The target is a STAS/SEC14 domain-containing protein from an unclassified Haloarcula.

Target sequence: MSATESVQNWDVRIEDNTVVVELPENIKFDQQTGEKINQQFFVATGQTHVESVLTLLRVEEPLSSGLFEEVKRGANKAAVDGATRWAIYFQEKIKGMAFESNIEGLETKVFENEQRARDWVY

Starting nanobody, numbered sequentially along the chain: QVQLVESGGGLVQAGGSLRLSCAASGYTFGAEVVGWFRQAPGKEREGVAAMYLDEGFPLYADSVKGRFTISRDKGKNTVYLQMDSLKPEDTATYYCAAEYSDSSDIWKRQWGQGTQVTVSS

Modelled complex:
């Protein structure tokens, strides 16, 4: 058995020059989870010629107040690595707006349609 | 000032192996990500492999997946790049880099001096 028995259900991946963060409906999106996501996020933005970030924010649970410091750290790292755009697809507008408000240093847009978010960063 | 020192480069025939080391000299330093990059003459520097030091999470360029392995000795400020099944296309200067945020939460990248890897056909 591996050292980790839990299965993470969020994903960080590179698609060309875009780093994609996919956050599913049933995630507990708190500070600790944000820290884990950032660990993969930091590696991804540092290893590609990153131009943009896409967050697929499908989360149903309330966003923890402690999470937003991790969002700020992620935004700073992405901007330093060269990203200029961050698109956020949301299922709930208030969560998308809250997430967006913590991103500084790059152009950020929120979208209620996933394909339009993708079209904007690709 | 902390310095990163690469070692382990050299000349090897295609199909061979090399292991690169990246050690922090001076004092322990609070890097969060360490990665390997390479640059061949006339080309842009490209990422090869990287990991988050506490959790691993290795990421590899597509061109080296399955052939290269990034690793770290637990408790040491040393990161390795095991390079197997080397091809002439892997010929480059290899650099390690450490990434960290300073006390003002500003991210920085510190580079090593580079080590030459030459793969002959």
């Amino acid at each position: 058995m591996s050292a980790t028995e839990s299965v993470q259900n969020w994903d960080v991946r590179i698609e060309d020059n875009t780093v994609v963060v996919e956050l599913p409906e049933n995630i507990k999106f708190d500070q600790q989870t944000g820290e884990k996501i950032n660990q993969q996020f930091f590696v991804a933005t540092g290893q590609t010629h990153v131009e943009s970030v896409l967050t697929l924010l499908r989360v149903e649970e309330p966003l923890s107040s402690g999470l937003f410091e991790e969002v700020k750290r992620g935004a700073n790292k992405a901007a330093v690595d060269g990203a200029t755009r961050w698109a956020i697809y949301f299922q709930e507008k208030i969560k998308g707006m809250a997430f967006e408000s913590n991103i500084e240093g790059l152009e950020t847009k929120v979208f209620e349609n996933e394909q339009r978010a993708r079209d904007w960063v690709y | 000032q902390v310095q990163l020192v690469e070692s382990g480069g050299g000349l090897v025939q295609a199909g061979g192996s090399l292991r690169l080391s990246c050690a922090a000299s001076g004092y322990t330093f609070g890097a969060e990500v360490v990665g390997w990059f390479r640059q061949a003459p006339g080309k842009e520097r490209e990422g090869v492999a990287a990991m988050y030091l506490d959790e691993g999470f290795p990421l590899y360029a597509d061109s080296v997946k399955g052939r290269f392995t990034i690793s770290r000795d637990k408790g040491k400020n040393t990161v390795y790049l095991q390079m197997d099944s080397l091809k002439p296309e892997d010929t480059a200067t290899y650099y390690c880099a450490a990434e960290y945020s300073d006390s003002s939460d500003i991210w920085k990248r510190q580079w090593g001096q580079g080590t030459q890897v030459t793969v002959s056909s």

All structures and effects on binding described here are calculated, and only experiments could confirm them.

Tyr52Phe + Ser101Gly is predicted to weaken binding greatly relative to the starting nanobody. In the binder's CDR2, Tyr52 rests against the target's Gln39 and Phe42, while Ser101 in CDR3 only grazes the target's Arg73. Both changes remove a hydroxyl, and glycine also loosens the backbone. The mutant cannot be placed reliably on the target, so the cause stays open.

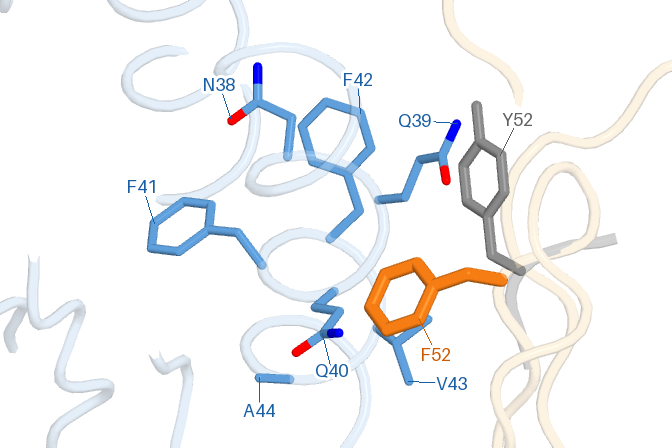
Tyr52Phe laid onto the earlier pose near the target's Gln39 and Phe42, with the old side chain gray, the new one orange and target residues blue. Throughout, dashed lines are the polar contacts of just the one model drawn; the text counts only contacts that most of the models share.

Val33Tyr + Glu55Gln + Asp105Gln also comes out far behind the start in the prediction, with no dependable binding mode. The binder's Val33, in CDR1, sits against the target's Phe42 and Val43, a hydrophobic spot that tyrosine may overfill. The other changes neutralize Glu55, which lies on the target's Gln39, and Asp105, at the fringe of its Asn76.

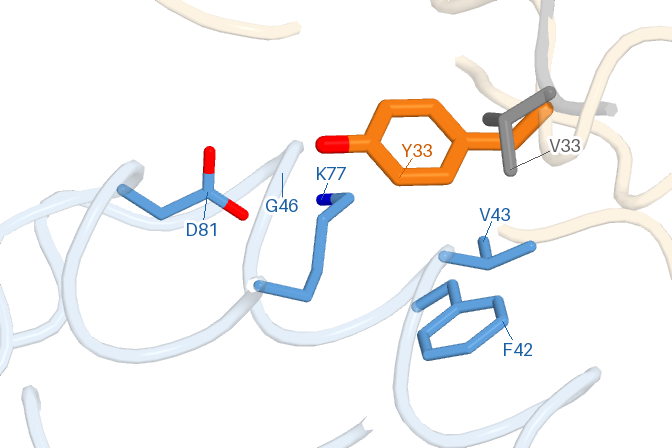
Val33Tyr superimposed on the earlier pose, beside the target's Phe42 and Val43.

For Tyr52Phe + Arg109Gly, predicted affinity is much lower and the position of the nanobody is uncertain. In the starting design, CDR3's Arg109 forms a salt bridge with the target's Asp81 and a hydrogen bond to the backbone of its Gly46. Glycine can supply neither, although the change at binder position 52 could equally be responsible.

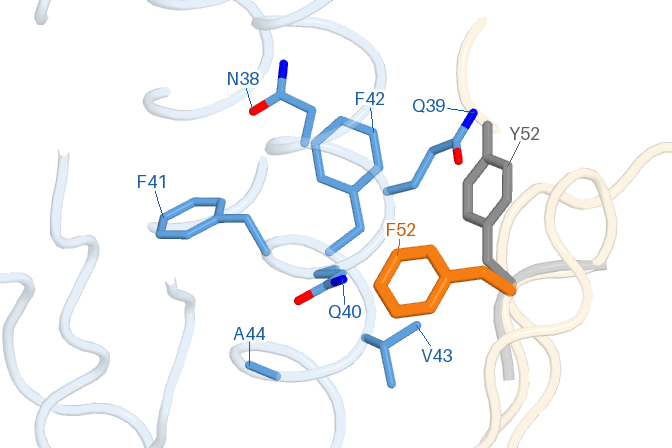
Tyr52Phe set onto the earlier pose, with the target's Asn38 through Ala44.

Tyr52Phe + Ser101Arg + Asp105Gly brings a large predicted loss, again without a credible complex. The new arginine could put positive charge near the target's Arg73, while the loop also gives up an acid. Tyr52Phe is common to several failures, but it never appears alone, so the hydroxyl's importance is unproven. The starting nanobody remains the running best.

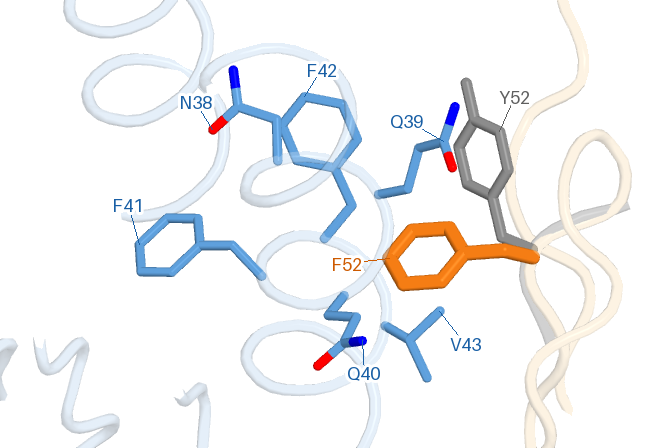
Tyr52Phe overlaid on the earlier pose, next to the target's Gln39, Phe42 and Val43.

Tyr52Ser + Glu99Asp + Trp107Phe is predicted to improve binding and becomes the running best. All three side chains shrink. The binder's Ser52 only brushes the target's Gln39 and Val43. In CDR3, Asp99 keeps the salt bridge to the target's Lys77 and now also packs against it, though it remains near the like-charged Asp81. Phe107 retains tryptophan's contacts with the target's Phe42 and Lys77 and the backbone hydrogen bond to Asn76, trading Val80 for Arg73.

Elsewhere, the binder's Asp105 gains a salt bridge to the target's Arg73, and its Ala50 loses packing against the target's Gln47. Smaller residues may let the loops settle more comfortably against the target's helices, but no single change can take the credit.

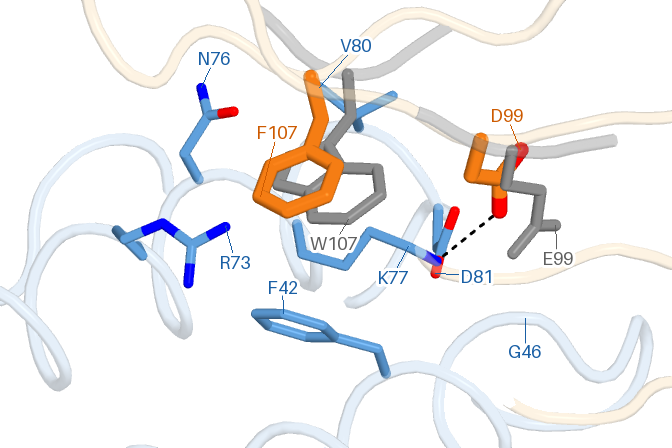
Trp107Phe and Glu99Asp with the target's Phe42, Arg73, Asn76, Lys77, Val80 and Asp81.

Ser52Gly + Arg109Val is predicted to impair binding severely, leaving no trustworthy pose. In the running best, the binder's Ser52 makes only light contact, and its Arg109 no longer bridges to the target's Asp81, lying instead near the positive Lys77. These contacts do not explain the loss; an effect on loop shape is possible.

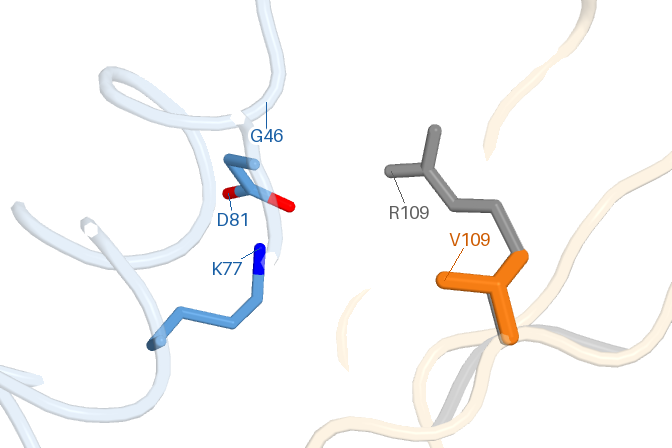
Arg109Val placed on the earlier pose, near the target's Gly46, Lys77 and Asp81.

With Glu32Thr + Ser52Ala + Leu59Phe, predicted affinity is lower. Threonine in CDR1 still touches the target's Phe42 but cannot make the salt bridge that Glu32 forms with the target's Arg73. In CDR2, Ala52 packs against the target's Gln39, while Phe59 keeps leucine's contact with the target's Gln47 and loses Val43. The missing charge pair and reduced hydrophobic contact are both plausible costs.

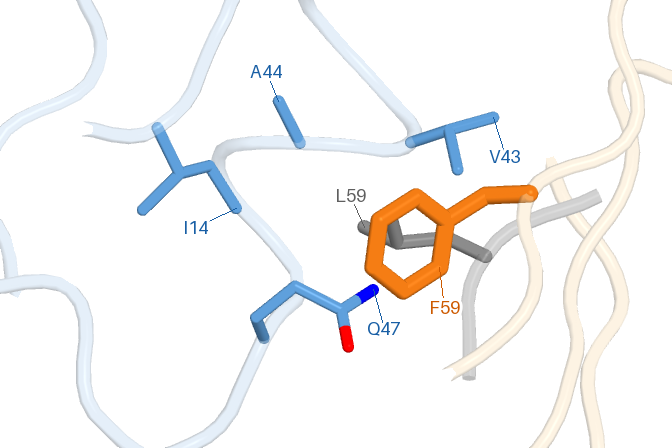
Leu59Phe among the target's Ile14, Val43, Ala44 and Gln47.

Ser52Lys + Phe107Ile falls far behind in the prediction, and the mutant finds no convincing position. The binder's Phe107 lays a flat ring against the target's Phe42, Arg73 and Lys77, a fit that branched isoleucine probably cannot copy. Lysine at binder position 52 also brings a long, charged chain close to the target's Gln39 and Val43.

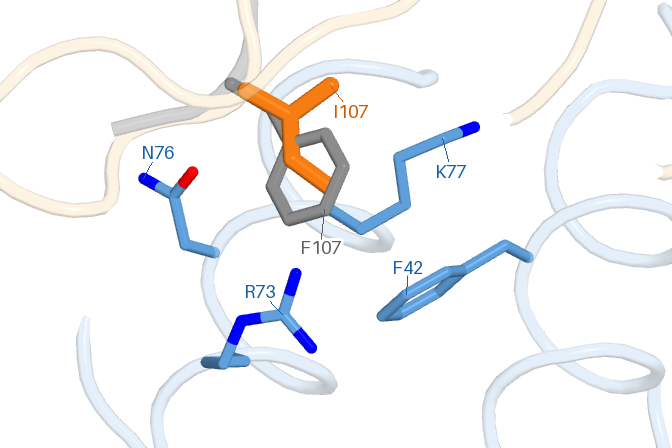
Phe107Ile mapped onto the earlier pose, with the target's Phe42, Arg73, Asn76 and Lys77.

Val33His + Leu59Asp gives a large predicted loss and no reliable complex. Both binder residues lean on the target's Val43, with Val33 also reaching Phe42 and Leu59 reaching Gln47. Covering this largely nonpolar surface with a polar ring and a carboxylate would probably strip water from them with little in return.

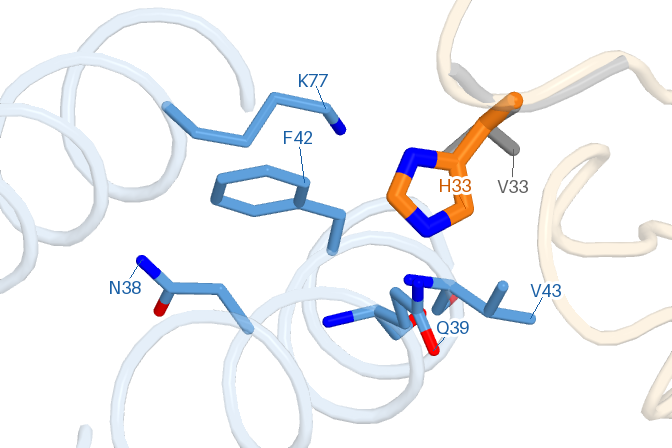
Val33His laid over the earlier pose, close to the target's Gln39, Phe42 and Val43.

Glu55Asp + Ile106Gln is predicted to strengthen binding, and both changes are carried forward. The binder's Glu55 has no stable contact in the preceding design, whereas the shorter Asp55 packs against the target's Gln39, joined by its neighbor Asp54. In CDR3, Ile106 only skims the target's Asn76, but glutamine hydrogen bonds to it, a natural pairing of amides. These gains appear to outweigh the loss of the salt bridge between the binder's Asp105 and the target's Arg73.

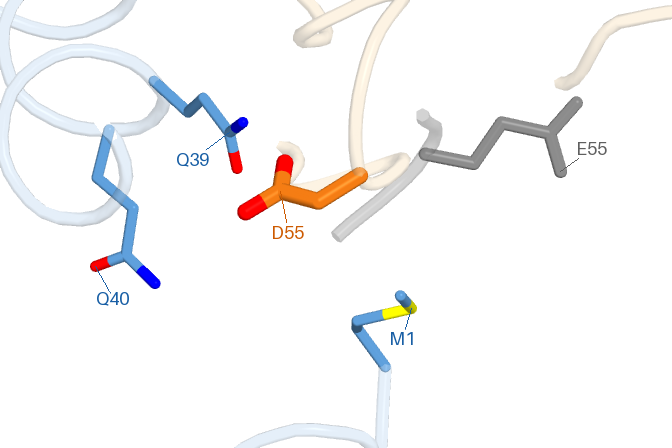
Glu55Asp beside the target's Met1, Gln39 and Gln40, with the old binder laid onto the new pose.

Predicted affinity is far lower for Glu32His + Ala50Val + Phe57Ala, whose placement is unresolved. Histidine removes the binder's acid opposite the target's Arg73. In CDR2, Val50 adds bulk where alanine just reaches the target's Val43 and Gln47, and Ala57 removes a ring that covers its Gln40 and Val43. Any of these could contribute.

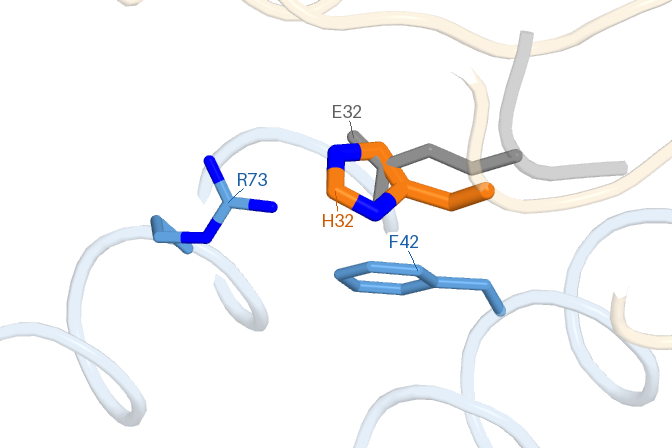
Glu32His with the target's Phe42 and Arg73.

Gln106Leu + Lys108Glu comes out behind in the prediction. Leucine cannot maintain the hydrogen bond to the target's Asn76 and makes only glancing contact, much as isoleucine does. Binder position 108 has no lasting contact with either charge. The binder's Asp105 regains its salt bridge to the target's Arg73 without rescuing the mutant, which suggests that the amide at 106 is worth more, though the charge reversal may matter too.

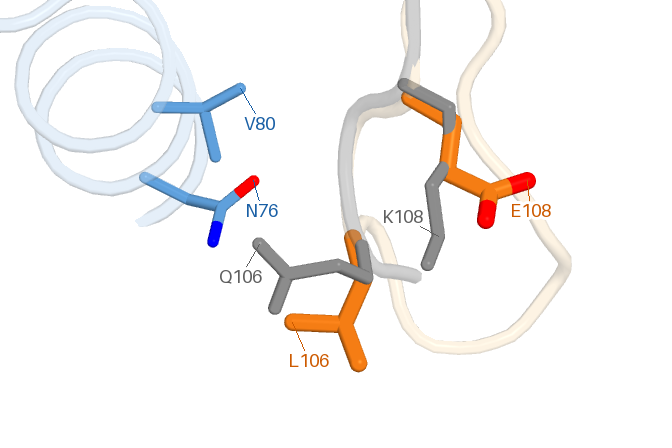
Gln106Leu and Lys108Glu, with the target's Asn76 and Val80.

Asp55Asn + Phe107Met is predicted to weaken binding sharply. The binder's Asn55 stays on the target's Gln39 and even adds a hydrogen bond. Met107 preserves contact with the target's Phe42 and Lys77 and the backbone hydrogen bond to Asn76, but loses Arg73 and Val80, both of which Phe107 reaches in the running best. A flexible chain covering less surface than the ring is the likelier cause.

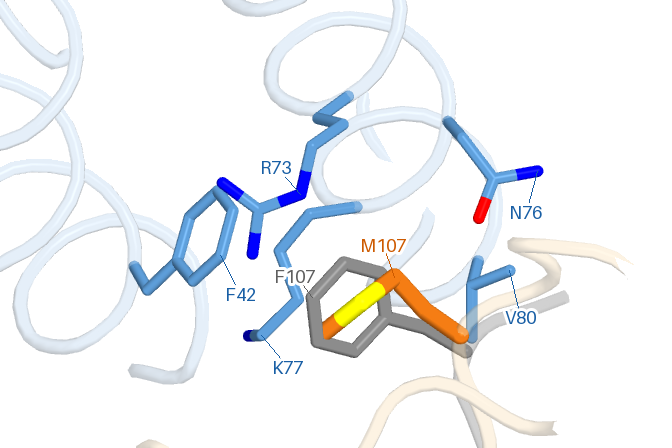
Phe107Met surrounded by the target's Phe42, Arg73, Asn76, Lys77 and Val80.

Asp55Gly + Phe57Glu leaves predicted affinity about the same, and the running best stands. The binder's Gly55 and Glu57 barely reach the target's Gln39 and Gln40, respectively, and the ring's contact with the target's Val43 disappears. The binder's Leu59 also slips off the target's Ala44, while its Asp54 gains a backbone hydrogen bond to the target's Gln39. That bond may compensate, or this edge of CDR2 may simply contribute little.

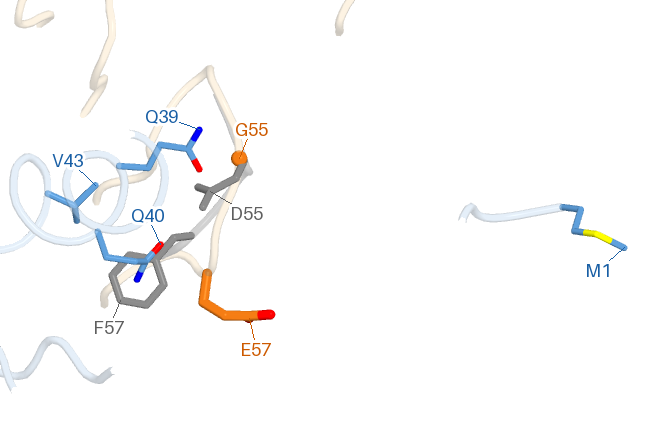
Asp55Gly and Phe57Glu near the target's Gln39, Gln40 and Val43.

Met51Phe + Asp54Leu likewise makes no real difference in the prediction and is not kept. Binder position 51 only brushes the target's Val43 with either side chain, and Leu54 rests on the target's Gln39 just as aspartate does. Extra hydrophobicity seems to earn nothing at these CDR2 positions.

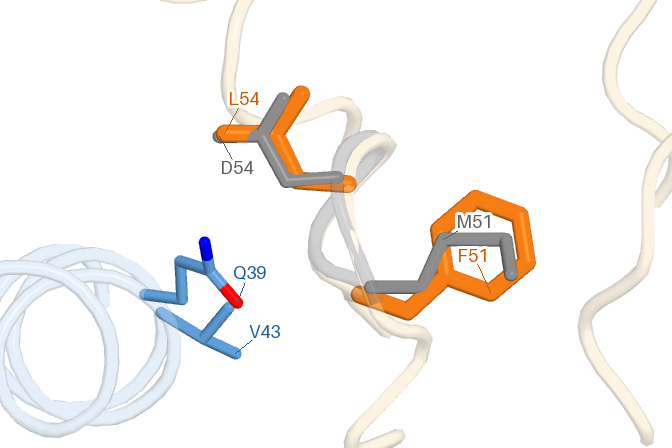
Asp54Leu and Met51Phe alongside the target's Gln39 and Val43.

Pro58Ala + Asp105Gly yields a predicted gain and takes over as the running best. The contacts do not account for it: binder position 58 makes no steady contact before or after, and position 105 merely grazes the target's Asn76 in both designs. Both changes give the backbone more freedom, which might help the neighboring Leu59, Gln106 and Phe107 settle. Asp105Gly also appears in an earlier failed mutant, so it is no guarantee by itself.

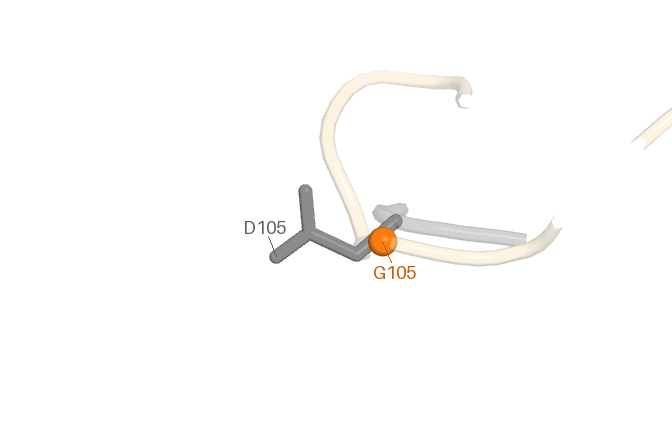
Asp105Gly, with no target residue near enough to be drawn.

Phe107Asn + Arg109Tyr is predicted to impair binding heavily, and no dependable pose emerges. A small polar amide is unlikely to replace the binder's ring against the target's Phe42, Val80 and the long side chains of Arg73 and Lys77. Tyrosine at binder position 109 removes a positive charge near the target's Lys77, but any benefit is invisible here.

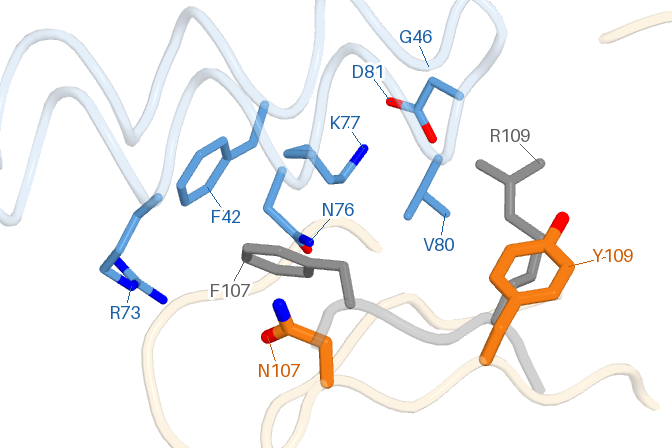
Phe107Asn and Arg109Tyr laid onto the earlier pose, with the target's Phe42, Arg73, Lys77, Val80 and Asp81.

Leu59Val + Asp99Gly comes out far behind in the prediction. The binder's Val59 keeps leucine's contacts with the target's Val43, Ala44 and Gln47 and adds Ile14, but Gly99 gives up both packing and the salt bridge with the target's Lys77. The binder's Val48 and Ala49 gain backbone hydrogen bonds to the target's Gln47, and its Ser101 bonds to the target's Arg73. Meanwhile, the binder's Phe37 and Asp55 leave the target's Thr48 and Gln39, respectively. The lost charge pair is the leading suspect, outweighing the new contacts.

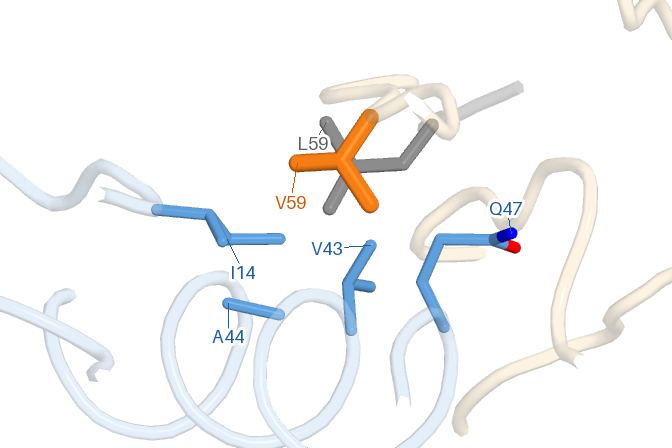
Leu59Val with the target's Ile14, Val43, Ala44 and Gln47.

The best design overall carries Tyr52Ser + Glu55Asp + Pro58Ala + Glu99Asp + Asp105Gly + Ile106Gln + Trp107Phe. Its predicted affinity is far higher than the start's, and its interface is modelled with confidence.

Final sequence: QVQLVESGGGLVQAGGSLRLSCAASGYTFGAEVVGWFRQAPGKEREGVAAMSLDDGFALYADSVKGRFTISRDKGKNTVYLQMDSLKPEDTATYYCAADYSDSSGQFKRQWGQGTQVTVSS

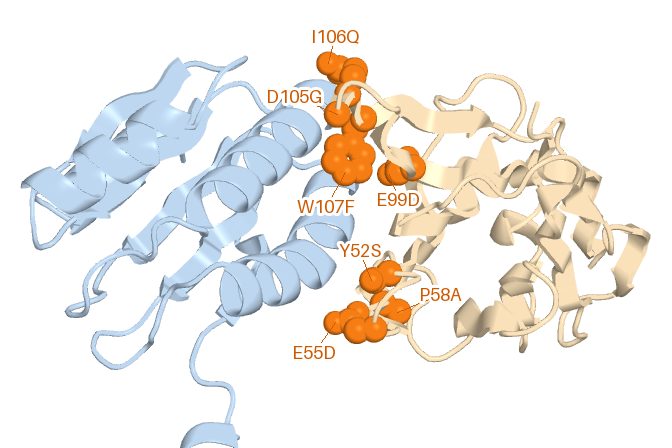
The whole final complex, with the target pale blue, the binder pale orange and side chains that differ from the start as orange spheres.

The predictions favor a binder that covers the target's Phe42 and Val43 with nonpolar groups and meets its Arg73 and Lys77 with acids. On the binder, that means phenylalanine at 107, compact valine at 33 and leucine at 59, together with Glu32 opposite the target's Arg73 and Asp99 opposite its Lys77. Glutamine at binder position 106 suits the target's Asn76, and serine is the best-supported choice at 52. Binder positions 51, 54, 55 and 57 appear more tolerant, while Ala58 and Gly105 are favored together for reasons the contacts do not reveal.

The predictions argue against non-aromatic residues at binder position 107, bulky polar ones at 33, a charge at 59, and removing the acid at 32 or 99. The binder's Arg109 is also best left in place, since every mutant replacing it loses heavily in the prediction despite its proximity to a like charge. Each of these preferences rests on changes made in combination, so single substitutions would be needed to separate their effects.